Client: A methionine, in a loop leading into a strand, marks this site on the HicB family antitoxin of a Piscirickettsia salmonis type II toxin-antitoxin system.

The target is: MLRYKGYAAVVNFDDHDKILHGEILNIRDMVTFECEDLQGIELAFHNAVDDYVAMCKEKGRTPNKPYSGTTNLRLGTVLHEMCALAAAENDQSLNDWIIQQLNNSLHEHNNASKS

The starting nanobody is: QVQLQESGGGLVQAGGSLRLSCAASGSSFSSYIFGWYRQAPGKEREFVAGISSGGRTYYADSVKGRFTISRDNAKNTVYLQMNSLKPEDTAVYYCAVNPRYSGGVFSNLDGWYFYWGQGTQVTVSS

Predicted starting complex, target first:
Amino acid sequence: MLRYKGYAAVVNFDDHDKILHGEILNIRDMVTFECEDLQGIELAFHNAVDDYVAMCKEKGRTPNKPYSGTTNLRLGTVLHEMCALAAAENDQSLNDWIIQQLNNSLHEHNNASKS
Amino acid sequence: QVQLQESGGGLVQAGGSLRLSCAASGSSFSSYIFGWYRQAPGKEREFVAGISSGGRTYYADSVKGRFTISRDNAKNTVYLQMNSLKPEDTAVYYCAVNPRYSGGVFSNLDGWYFYWGQGTQVTVSS
Repeated sequence: MLRYKGYAAVVNFDDHDKILHGEILNIRDMVTFECEDLQGIELAFHNAVDDYVAMCKEKGRTPNKPYSGTTNLRLGTVLHEMCALAAAENDQSLNDWIIQQLNNSLHEHNNASKS
Repeated sequence: QVQLQESGGGLVQAGGSLRLSCAASGSSFSSYIFGWYRQAPGKEREFVAGISSGGRTYYADSVKGRFTISRDNAKNTVYLQMNSLKPEDTAVYYCAVNPRYSGGVFSNLDGWYFYWGQGTQVTVSS
């Protein structure tokens, strides 16, 4: 698996055309890359990411990212109140308090992959 | 800066074949990425097929196995061979080009392409 600037890809070999190729993973947009040899395939991947980001910028479009770091949560009124009160008791914003709880929960699982 | 002219559209019966051509101007045809898109009345424009500078081809699921994209660098022309045509293939077909590609990169985003042809009508009767 290749990684660059927050993107990832898996490389495959097409034995009919004798070419290495891959696609950027976990984004909605299709961005692929190819190279004839192993020495060039990582550069082809880096170029694909850089070209994608540059083209998005030129078209006034935000590049798709696998994970933005932001999500919307529907807590419901009861849980929302309970979390807000707990955050206030700890001199934290609601957002920071929730992030801390999520981090605590993930550390209990020893940061190991759930797969 | 790159001009595209589609040709080869027309009326054909279901099950028939057509070959679309896209003549491109420009000094670096062999390095360009091309795509074919289509737009039916009342629908959004959709990706049909694409070809990288290295010649790798990409297809929408709806046309895979029936359509073939190819390029002839000596004639500065991209082709779309359409076989086993269905009434739902009826649309205006557009050729599109990205002349700024780094070697081996392809995308099917319609915003990826800088220049577009005027379109050619394909009508498939039942």

Consultant: That is target M30, against which the binder's CDR3 rests F106 and N108. CDR3 also covers a target helix, while CDR2 meets the strands. All structures and binding effects here are model predictions, not experimental findings.

Client: Does the nanobody bind better with G111Y+F114T?

Consultant: No, it is predicted to bind about the same. Binder G111 only grazes target K59, whereas tyrosine lies against target M55, K59 and R61. Meanwhile, threonine gives up F114's contact with that lysine. Gain and loss may cancel, and the start remains the working design.

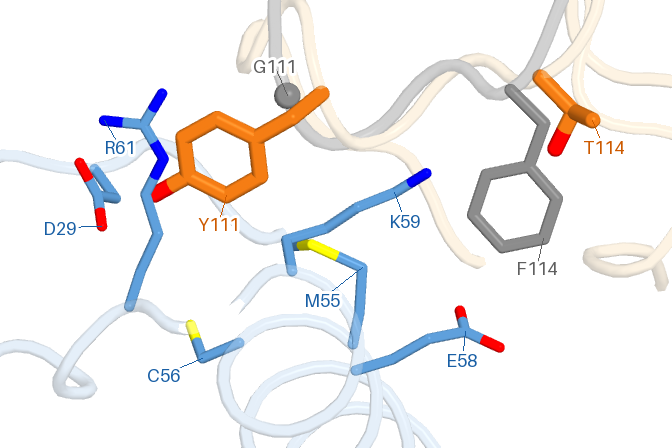
G111Y+F114T, with old side chains gray, new ones orange, and target residues including M55, K59 and R61 blue. Throughout, dashed lines are the polar contacts of just the one model drawn; the text follows the consensus of the predictions, so the two can differ.

Client: True or false: S52H and the working design bind about equally?

Consultant: False; predicted binding is worse. Binder S52 hydrogen-bonds to target E34. The bulkier histidine may not fit there, but the variant cannot be placed reliably enough to tell.

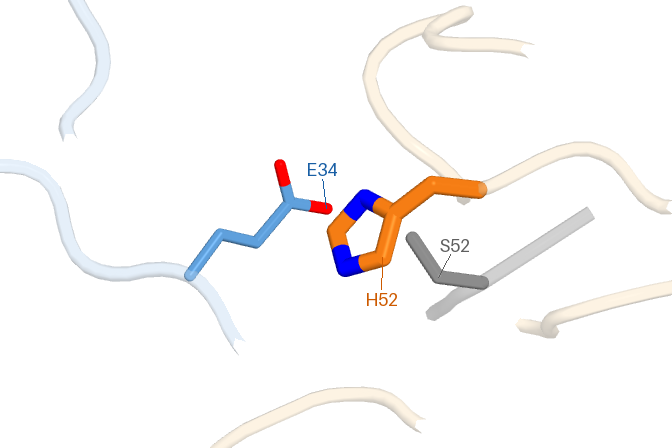
S52H beside target E34.

Client: Does Y58K+N108V weaken binding?

Consultant: Yes, it is expected to. Binder Y58 touches and hydrogen-bonds to target T32, and N108 leans on target M30. The variant's placement is uncertain, and neither swap can be blamed alone.

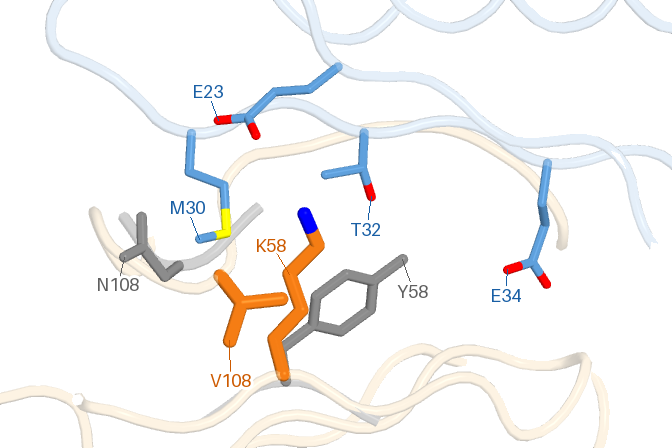
Y58K+N108V laid onto the earlier pose, near target M30 and T32.

Client: Is binding better with G103H?

Consultant: No, about the same in the model. Glycine skims target E34, while histidine reaches target F33, N47 and A48 and hydrogen-bonds to D51. The binder shifts, however: its G104 trades backbone pairing with target E34 for T32, and its Y58 loses a hydrogen bond. New contacts seem merely to replace old ones.

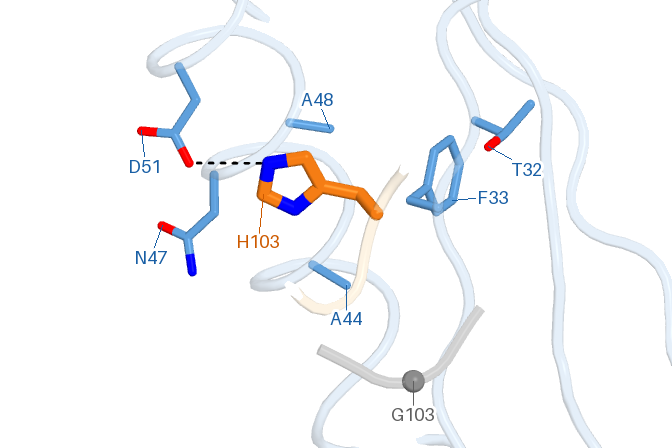
G103H near target F33, N47, A48 and D51, with the old binder laid onto the new pose.

Client: Suppose I claim D110E leaves binding about equal. True or false?

Consultant: False; the variant is predicted to bind better. Neither residue holds a steady target contact, and binder R56 stops resting on target E34, so the contacts don't explain the gain. D110E joins the working design.

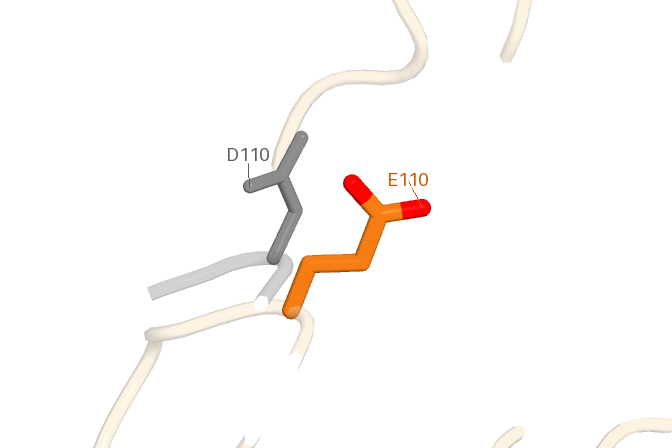
D110E, with no target residue close enough to draw.

Client: Does L109Y+W112L weaken binding?

Consultant: Yes, computed binding falls. At binder 109, tyrosine keeps target D29 and Y52 but exchanges M55 for C56 and R61. At 112, tryptophan covers target D51 and M55, while leucine meets Y52 and M55. Losing the broad ring may be costly, though this round cannot separate the swaps.

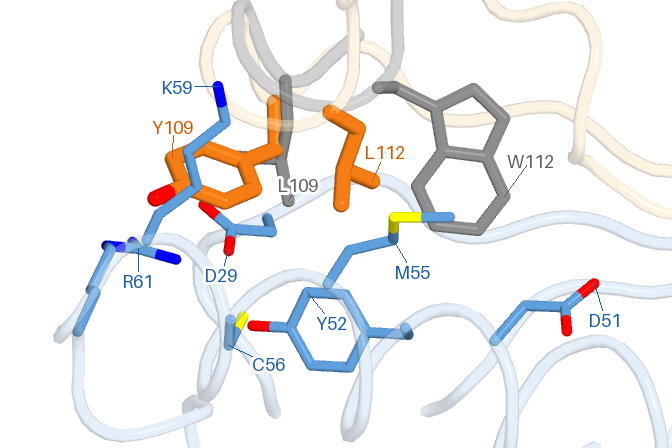
L109Y+W112L among target D51, Y52, M55, C56 and R61.

Client: Does it bind better with L109Y+F114D?

Consultant: Yes, far better by prediction, and both swaps carry forward. Binder 109 moves from target D29, Y52 and M55 to M55, C56 and R61. Binder F114 has no steady contact in the working design, whereas aspartate forms a salt bridge with target K59. Binder R56 and R100 also gain bridges to target E34 and E58. Charge pairing plausibly helps, but the credit belongs to the pair.

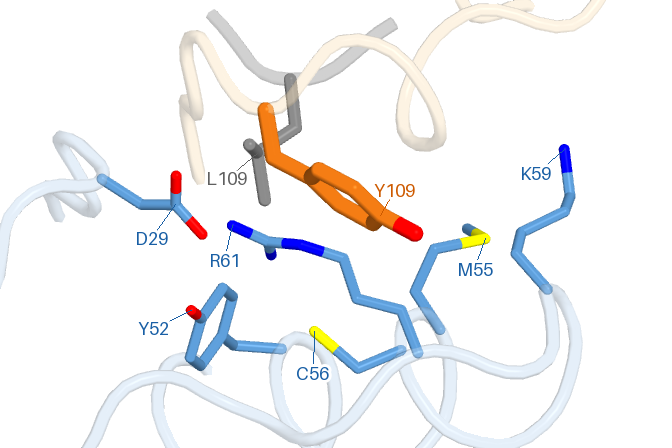
L109Y near target M55, C56 and R61.

Client: True or false: G54K+Y109L binds about as well as the working design?

Consultant: False; modelled binding is worse. Binder 54 goes from brushing target E34 to contacting I19 and E34 and bridging to E36. Leucine at binder 109 regains target D29 and Y52 but loses C56. Binder R56 also loses its bridge to target E34, and binder N108 its backbone bond to target M30. An added salt bridge apparently cannot cover these losses.

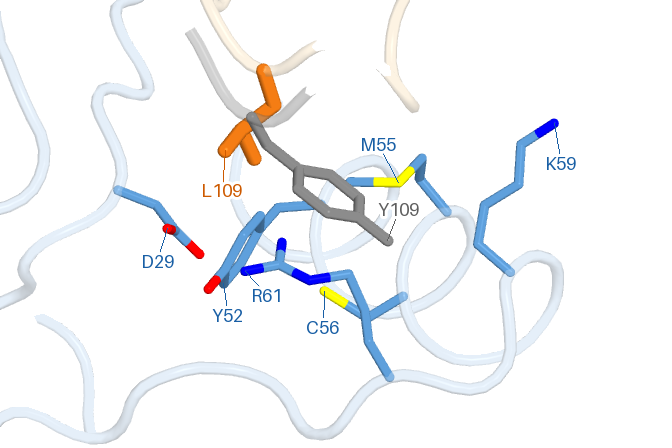
Y109L near target D29, Y52, M55 and C56.

Client: Does D114K weaken binding?

Consultant: Yes, the predicted drop is large. The bridge to target K59 disappears, and lysine finds no steady partner. Binder R100 also switches its bridge from target E58 to D51. This lone swap suggests that an acid suits the neighborhood of target K59 much better than another positive charge.

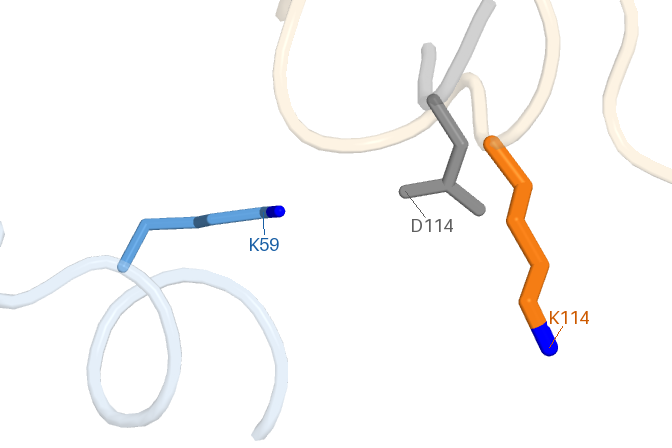
D114K beside target K59.

Client: Is binding better with S102K+Y109V?

Consultant: No, it is expected to be worse. Neither serine nor lysine at binder 102 has a steady contact here. Valine at 109 touches target D29 and M55 but lacks tyrosine's contacts with C56 and R61, perhaps because it is too short.

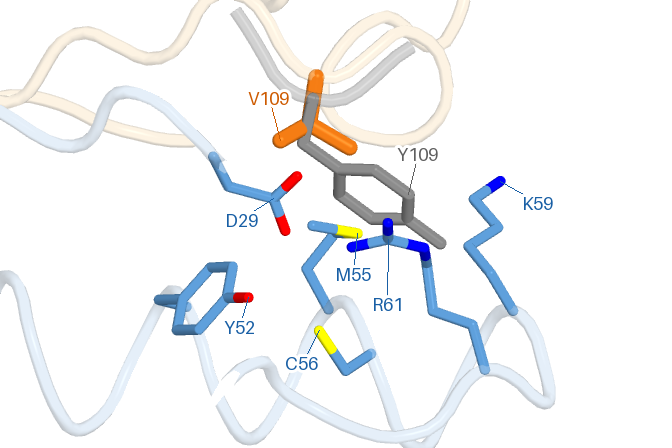
Y109V near target D29, M55, C56 and R61.

Client: My claim is that F106M+Y109R binds about equally. True or false?

Consultant: False; predicted binding is far worse. Binder F106 lies on target M30 and pairs backbones with T32; methionine instead meets target V31, D51, Y52 and M55. Arginine abandons tyrosine's patch and sits near target R28, where like charges may repel. The binder shifts as well, losing bonds to target T32 and E34.

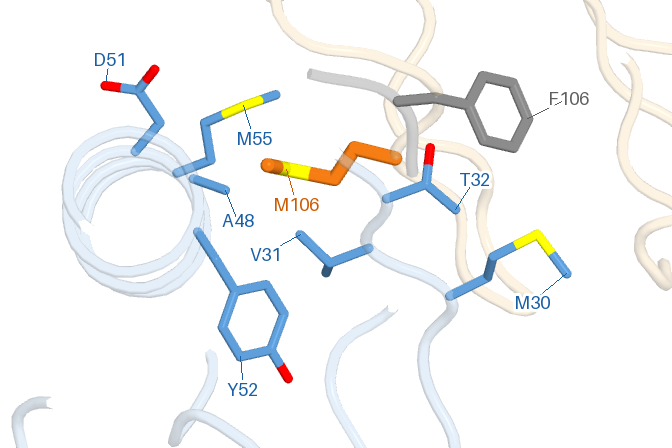
F106M among target M30, V31, D51, Y52 and M55.

Client: Does Y101S+G103S weaken binding?

Consultant: No, it strengthens it in the model, and both enter the working design. Binder 101 goes from no steady contact to grazing target D51, while 103 loses its faint touch on target E34. Between them, binder S102 gains backbone and side-chain hydrogen bonds to target D51. The serines may act indirectly by settling the loop.

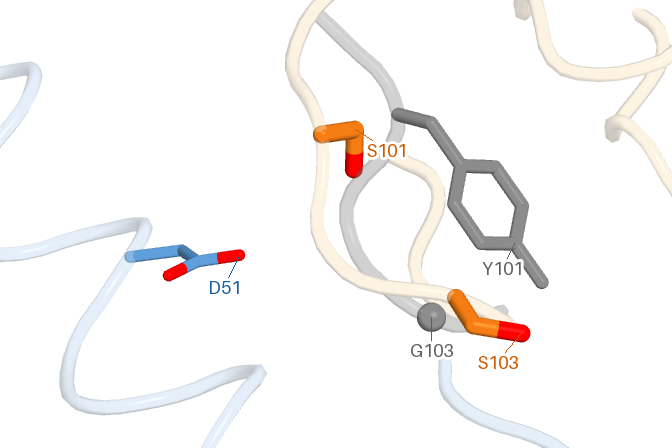
Y101S+G103S beside target D51.

Client: Does it bind better with F106L+Y109G?

Consultant: No, far worse by prediction. Binder F106 sits at target M30 and T32, and binder Y109 spans target D29, M55, C56 and R61. Removing both rings probably strips away much packing, though the variant has no trustworthy pose to inspect.

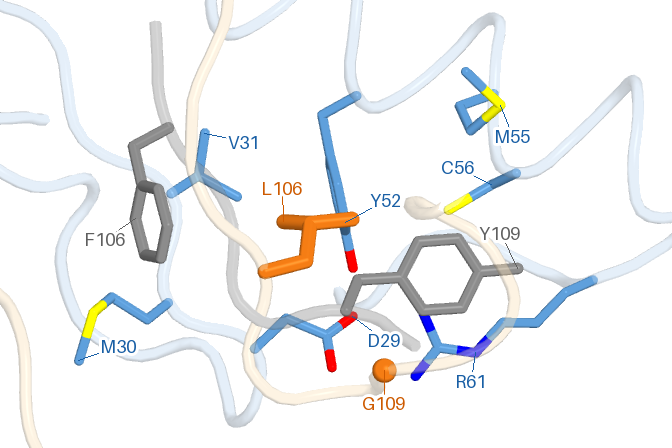
F106L+Y109G laid onto the earlier pose, near target M30, M55 and R61.

Client: True or false: S107W+G111E roughly matches the working design?

Consultant: False; computed binding is far worse. Binder S107 bonds to target M30's backbone and touches V31; tryptophan contacts and bonds to M30 and T32. At binder 111, a backbone hydrogen bond to target K59 gives way to a salt bridge. Yet the pose shifts, and binder R56, Y58 and R100 lose contacts. Bulk at these small positions may displace the loop.

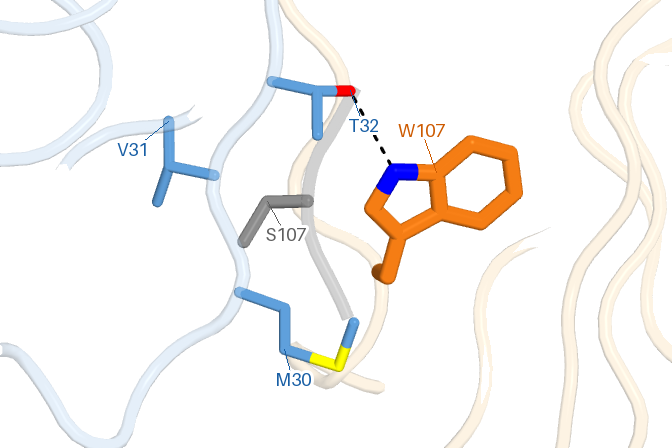
S107W beside target M30, V31 and T32.

Client: Does F106I weaken binding?

Consultant: Yes, it is predicted to. Isoleucine keeps the contact with target M30 and the backbone pairing with T32. Despite some new contacts elsewhere, binder Y58, S102 and G104 lose hydrogen bonds to target T32, D51 and E34, respectively. A side chain branching near the backbone may seat the loop less well than a flat ring.

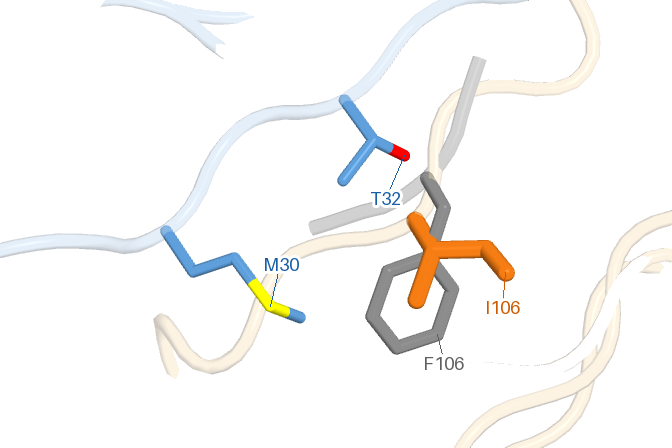
F106I beside target M30 and T32.

Client: Which design comes out best?

Consultant: The one carrying Y101S+G103S+L109Y+D110E+F114D. It is predicted to bind far better than the start, with a confidently modelled interface.

Its sequence is: QVQLQESGGGLVQAGGSLRLSCAASGSSFSSYIFGWYRQAPGKEREFVAGISSGGRTYYADSVKGRFTISRDNAKNTVYLQMNSLKPEDTAVYYCAVNPRSSSGVFSNYEGWYDYWGQGTQVTVSS

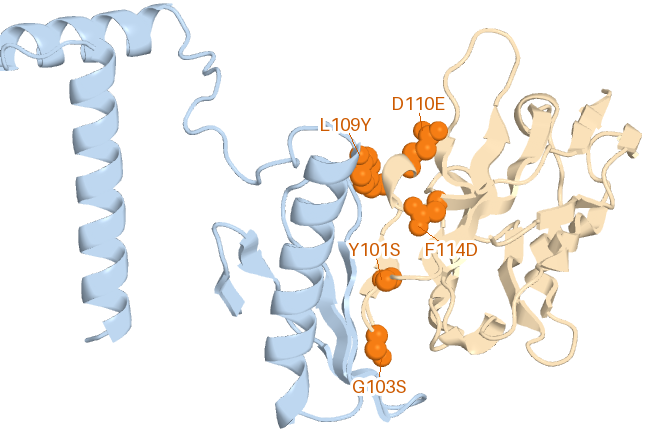
The whole final complex, with the target pale blue, the binder pale orange, and side chains differing from the start as orange spheres.

Client: What does this target want from a binder?

Consultant: The predictions favor a CDR3 whose G104, F106 and N108 pair backbones with target E34, T32 and M30, with phenylalanine preferred at 106. CDR2 supports this with a small hydrogen-bonding S52 at target E34, a positive R56 at target D14, and an aromatic Y58 at target T32.

Along the helix, they favor large rings at binder 109 and 112 around target M55, and an acid at binder 114 facing target K59. They also favor serines flanking binder S102, which bonds to target D51, and glutamate at binder 110, for unclear reasons.

They argue against histidine at binder 52, lysine at 114, shrinking the aromatic residues, and enlarging 107 and 111 together, though several of these lessons rest on paired swaps. Extra contacts bring no predicted benefit here when they disturb the existing hydrogen bonds along the target's strand.